Scientist: The target is the FAD-binding FR-type domain of Giardia intestinalis flavohemoprotein-2.

Target sequence: RQTRTFRVEEKTRVNEVICRFRLVPAKGGASVVQHKPGQYLAIFVRNPELFQHQQIRQYSIMSAPNSAYYEIAVHKDGAGTVSRYLHDHVDTGDLLEVAPPYGDFFLR

Starting minibinder sequence: SPNEQRVRKLLAKTARVMAKLSSLISELERKKSAGEEIDVKRLRNYKDAYESANAVYNIMKRALASGEEDAYEDAIEIAEEFLKVEAEYQ

Here is the predicted structure of the unmutated complex.
């Protein structure tokens, strides 16, 4: 499988509409696939109480490339149910499924 | 590349799912704006599905822009699973 289980290591509320999430592999000591600048993560959310089906969203990786963690910034907007879920119900220690980084920061 | 062609086919299918969901959303939003009683849960489910479809669509577009075989493989796996889950909108 291309997805891996990640744990929220840190959640930082930047303001009322932006939270930053630092994501590390749930399995201790593991490294992450190092991203390139401008790449995205696909995040998978499954919560049968809130969503009929698994939800898939993409977020820009905001941290500098490294092999230890990813950071994403999540905007809480009025239309985004997953962004609200991440803001309101996902905290340090919680798990998310994350696909490897993808995307191209250069136009071809 | 066979995987590039498969991504393009899945992209087209996902675009059709988005168009179907957009139409369903627009109809419910029209009724709501007209003061009609609507199934609020169904509207939310359509919007949630549309947002997932949009993410999947963008994953595939970015894979095509990259030209990387690994990106094609990842996009295919994600898109095929999404389309199975949202089969009723195909």

Colleague: Every structure and binding outcome here is a computed prediction, not a measurement.

Scientist: The binder's E51, in helix 2, forms a salt bridge with target R57. Is complex formation favoured or disfavoured by E to R at position 51?

Colleague: Strongly disfavoured, the prediction says. The arginine lies against target R57 and A79 and hydrogen-bonds to the A79 backbone, but the salt bridge is gone, and binder V56 loses touch with target I56. Placing one positive charge beside another probably hurts.

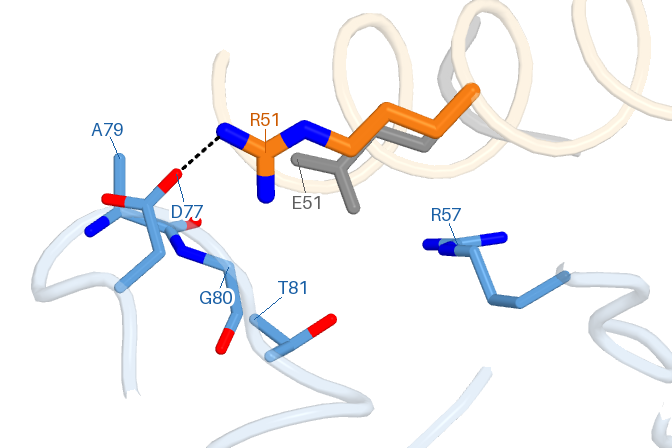
E to R at position 51 near target R57 and A79, with the old side chain gray, the new one orange and target residues blue. Dashes in these pictures mark polar contacts in a single prediction; the text counts only contacts that most of the models share.

Scientist: If E to Y at position 51 were the only difference, would binding remain the same?

Colleague: No, it would be expected to decrease. The tyrosine rests on target R57, A79 and G80, but that contact apparently cannot replace the charge pairing.

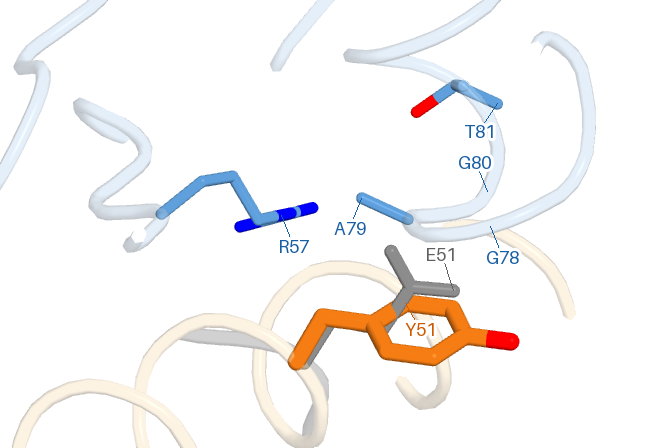
E to Y at position 51, near target R57, A79 and G80.

Scientist: In helix 3, the binder's V85 touches target H53. Does the mutant with V to E at position 85 outperform the starting design?

Colleague: Yes, it is predicted to, and it becomes the template for further changes. The glutamate keeps the H53 contact and adds a salt bridge to target R46 and a hydrogen bond to the target's Q54 backbone, which likely explains the gain. Binder E81 also pairs with target R4, and binder E86 hydrogen-bonds to H53.

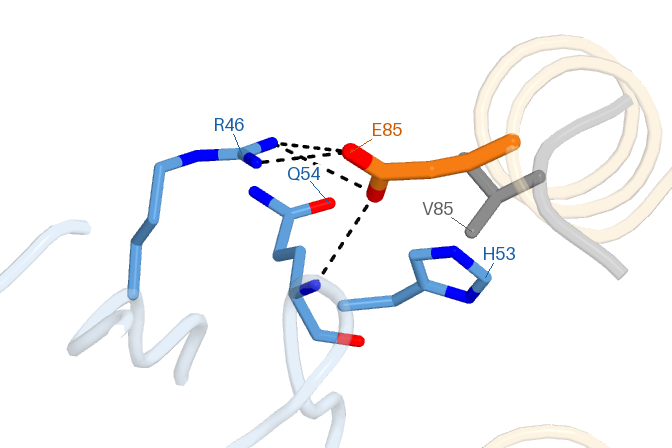
V to E at position 85, with target R46, H53 and Q54.

Scientist: The binder's S52, in helix 2, hydrogen-bonds to target R57 and the backbone of target I56. Does S to W at position 52 favour or disfavour the complex?

Colleague: It heavily disfavours the modelled complex, and no reliable binding arrangement emerges. A serine that reaches the target's backbone probably sits too close to leave room for tryptophan.

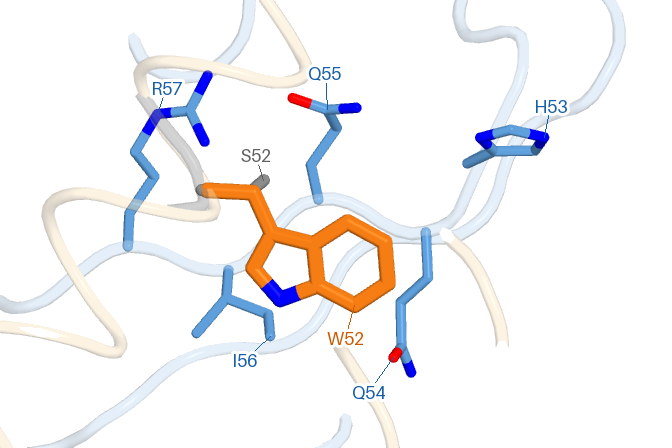
S to W at position 52, laid onto the template's pose near target Q55, I56 and R57.

Scientist: Further along that helix, I59 rests against target Y102. With only I to R at position 59, would binding stay the same?

Colleague: No, predicted binding falls sharply. The binder's placement becomes uncertain, so I can only infer that a long, charged side chain suits this hydrophobic contact poorly.

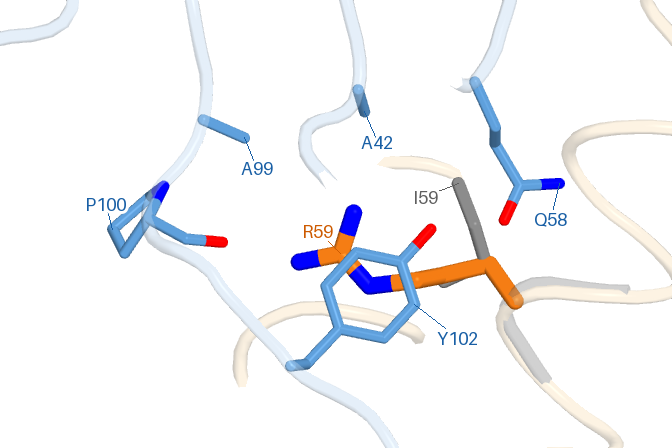
I to R at position 59, overlaid on the template's pose near target A42, Q58 and Y102.

Scientist: Take S to H at position 52, replacing the serine that bonds to target I56 and R57. Is it correct to say this mutant outperforms the template?

Colleague: No, it is predicted to underperform badly, with no well-defined docking. Histidine can form hydrogen bonds, but its ring is probably too bulky to make them where serine does.

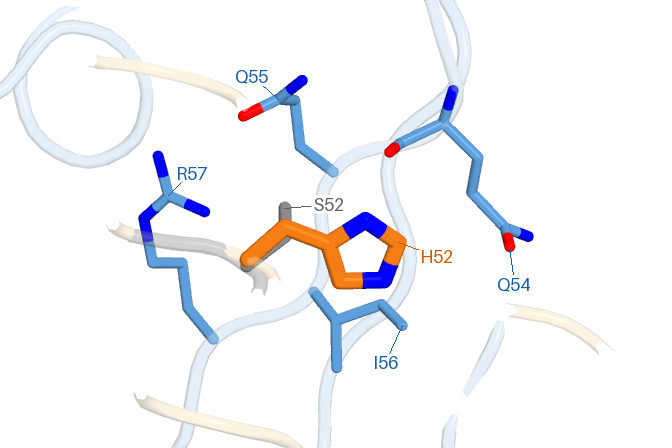
S to H at position 52, placed on the template's pose beside target Q55, I56 and R57.

Scientist: The binder's D48, in helix 2, touches target Q55 and hydrogen-bonds to target T81, while its E85 engages target R46, H53 and Q54. Is the complex favoured by D to M at position 48 together with E to Q at position 85?

Colleague: It is strongly disfavoured in the prediction, and the geometry is unreliable. Both changes remove a negative charge near target arginines, which may matter, but their effects cannot be separated.

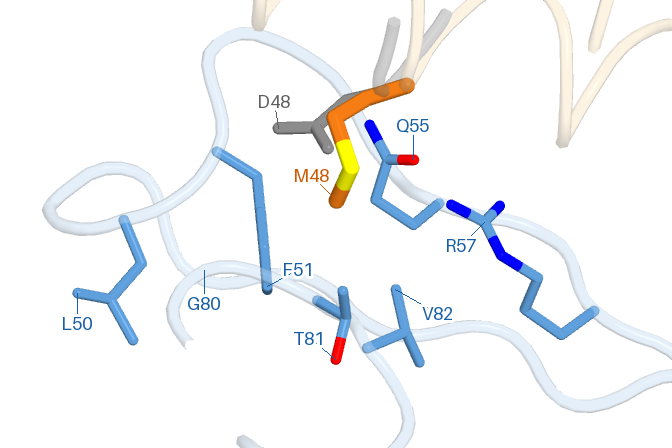
D to M at position 48, with target Q55, R57 and T81.

Scientist: If the only difference were E to D at position 85, shortening the partner of target R46, would binding remain the same?

Colleague: Yes, about the same by prediction, so the template keeps glutamate. The aspartate touches target H53 and makes a backbone hydrogen bond with it, but loses R46 and Q54. Binder E81 switches from target R4 to R46, which may compensate.

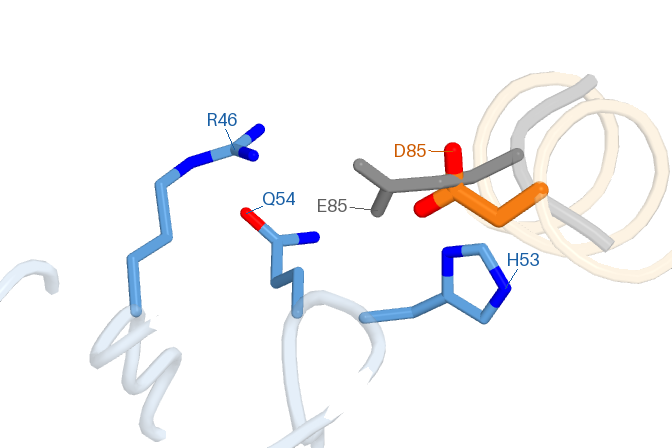
E to D at position 85, with target R46, H53 and Q54.

Scientist: Does S to D at position 52, again replacing the serine bonded to target I56 and R57, beat the template?

Colleague: No, it is computed to be far weaker and has no dependable placement. An acid might seem suited to R57, but even aspartate may be too large here, or its charge too costly to bury against the backbone.

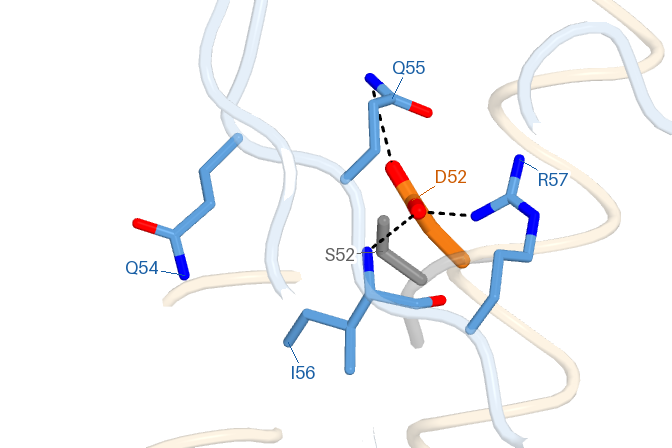
S to D at position 52, near target Q55, I56 and R57.

Scientist: What about E to L at position 85, where the glutamate holds target R46, H53 and Q54? Is complex formation favoured or disfavoured?

Colleague: Disfavoured, by a wide predicted margin. Leucine only grazes H53 and Q54 and cannot form the R46 salt bridge. Binder E81 also loses target R4, and binder R44 comes near the like-charged target R84. This polar patch seems to reward an acid over a hydrophobic side chain.

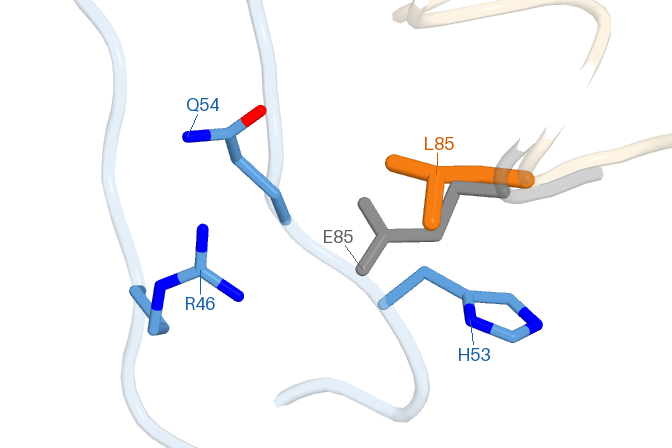
E to L at position 85, with target R46, H53 and Q54.

Scientist: Next door, the binder's E86 touches and hydrogen-bonds to target H53. Would binding be unchanged with E to S at position 86 alone?

Colleague: Yes, it is expected to be roughly unchanged, and the template stays. The serine makes no lasting target contact, while binder E85 gains a backbone hydrogen bond to H53. The bond from position 86 looks dispensable.

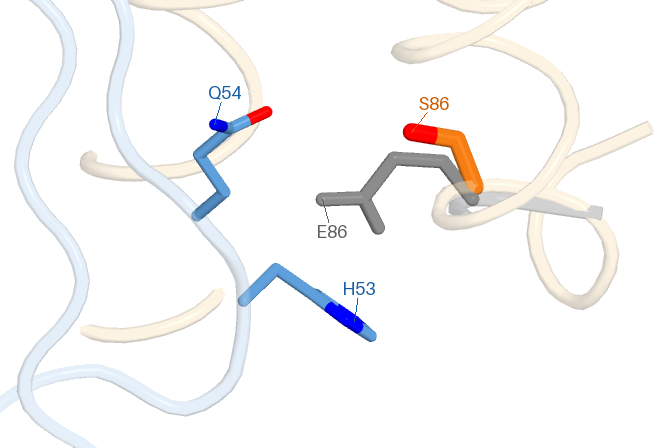
E to S at position 86, near target H53 and Q54.

Scientist: The binder's N45, in helix 2, lies against target Q52. Does the mutant with N to Y at position 45 outperform the template?

Colleague: No, its predicted binding is much poorer. The tyrosine touches target Q52 and H53. The binder's D48 and E81 gain salt bridges to target R57 and R46 but lose target Q55 and R4, respectively, and its E86 no longer rests on H53. These exchanges don't clearly explain the drop.

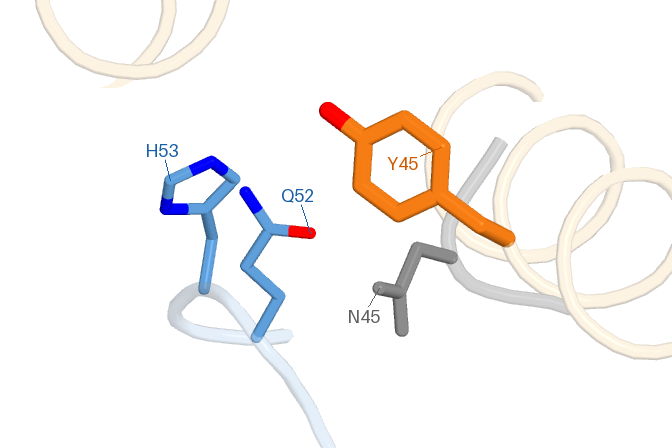
N to Y at position 45, with target Q52 and H53.

Scientist: At that same contact with target Q52, does N to T at position 45 favour or disfavour the complex?

Colleague: It strongly disfavours it in the model. Threonine still touches Q52. Binder E81 loses target R4, while binder R44 and E51 gain bonds to target A79 and R57. The contacts offer no clear cause, but both a large and a small replacement fare poorly.

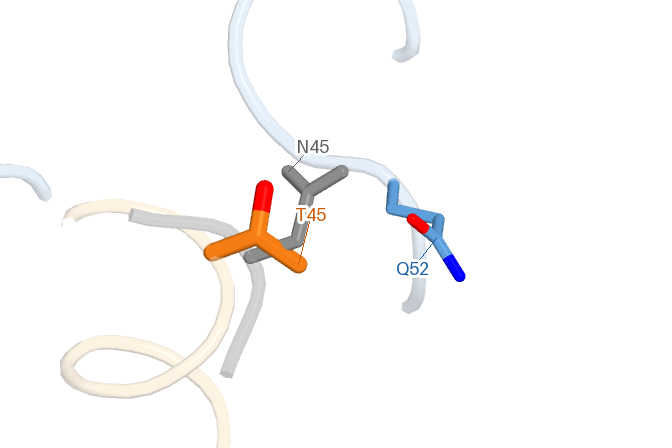
N to T at position 45, beside target Q52.

Scientist: The binder's D74, in helix 3, forms a salt bridge with target R1. If D to S at position 74 were the only difference, would binding remain the same?

Colleague: No, it is predicted to increase, and this mutant becomes the template. The serine only brushes target Y102. Binder D70 and A71 now meet Y102 in place of binder I59 and R62, binder S66 reaches target G103, and binder D48 leaves target Q55. Giving up the salt bridge may let this end of the binder settle differently against the target's loop.

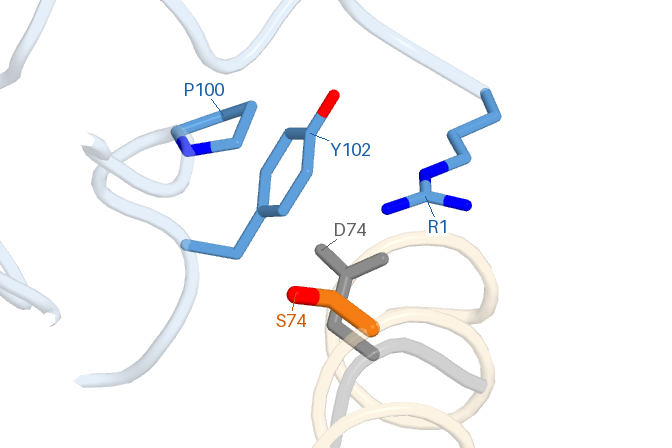
D to S at position 74, with target R1, P100 and Y102.

Scientist: In this template, binder E51 touches target R57, and binder I59 touches target Q58. Does combining E to I at position 51 with I to Y at position 59 outperform it?

Colleague: No, the pair is predicted to underperform. The isoleucine still touches R57, and the tyrosine reaches target A42 and A99 and hydrogen-bonds to the target's P100 backbone. However, binder R44 and D48 lose target T81, and binder S52 loses a hydrogen bond to target Q55. Those losses may outweigh the added contacts, though neither change can be blamed alone.

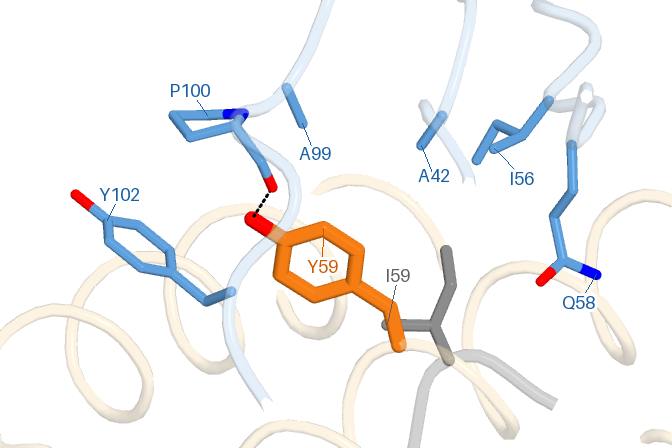
I to Y at position 59, near target A42, Q58, A99 and P100.

Scientist: The binder's R62, in helix 2, touches target Y40, hydrogen-bonds to target Q58 and shares a backbone hydrogen bond with target D104. Its E86 bonds to target H53. Is the complex favoured or disfavoured by R to S at position 62 plus E to N at position 86?

Colleague: Favoured, according to the prediction, and both changes enter the template. S62 sits against target Y102 and hydrogen-bonds to the target's G103 backbone, while N86 still touches H53. Binder D48 gains a salt bridge to target R57 and binder N58 bonds to target Q58, although binder S66 loses its loop contacts. A smaller residue at 62 may fit that loop better, but neither change appears alone, so the credit stays with the pair.

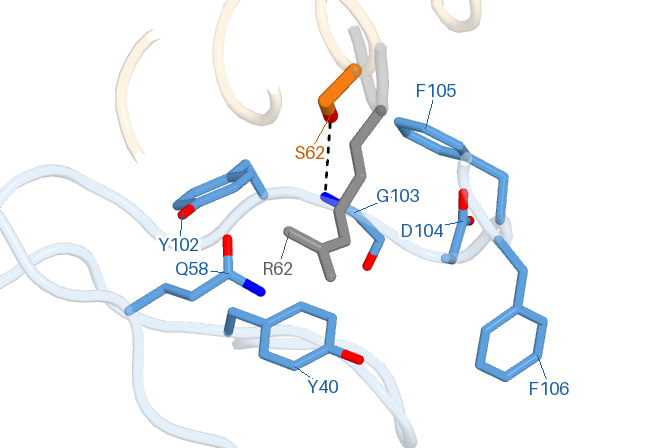
R to S at position 62, with target Y40, Q58, Y102, G103 and D104.

Scientist: Which design is best overall?

Colleague: That last template, predicted to bind far better than the start. It carries R to S at position 62, D to S at position 74, V to E at position 85 and E to N at position 86, and its interface is modelled with confidence.

Final sequence: SPNEQRVRKLLAKTARVMAKLSSLISELERKKSAGEEIDVKRLRNYKDAYESANAVYNIMKSALASGEEDAYESAIEIAEEFLKENAEYQ

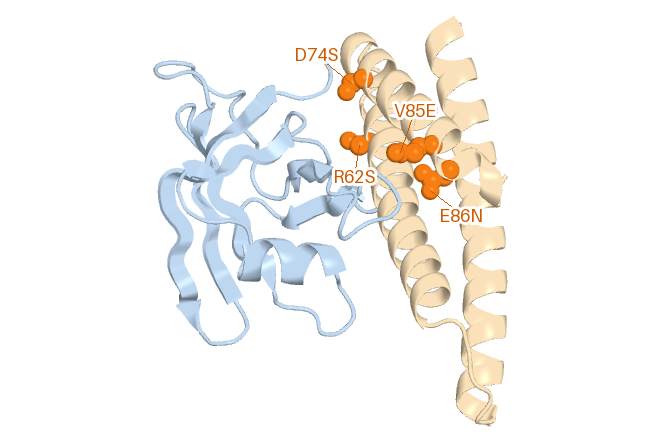
The whole final complex, with the target pale blue, the binder pale orange and side chains that differ from the start as orange spheres.

Scientist: So what does this target want from a binder?

Colleague: The predictions favour a helix lying close along the target's strand from Q55 to Q58. On the binder, that means a small hydrogen-bonding serine at 52, with A55 nearby and acids at 48 and 51 facing target R57. Asparagine is preferred at 45, against target Q52. Isoleucines at 59 and 78 meet target Y102 and F44, though 78 is never varied.

On helix 3, the predictions favour an acid at 85, either glutamate or aspartate, near target R46 and H53, while 86 is more tolerant. Serine suits 74 near target Y102, and also 62, at least alongside N86. They argue against larger or charged residues at 52, arginine at 51 or 59, tyrosine at 45 or 51, threonine at 45 and a hydrophobic residue at 85.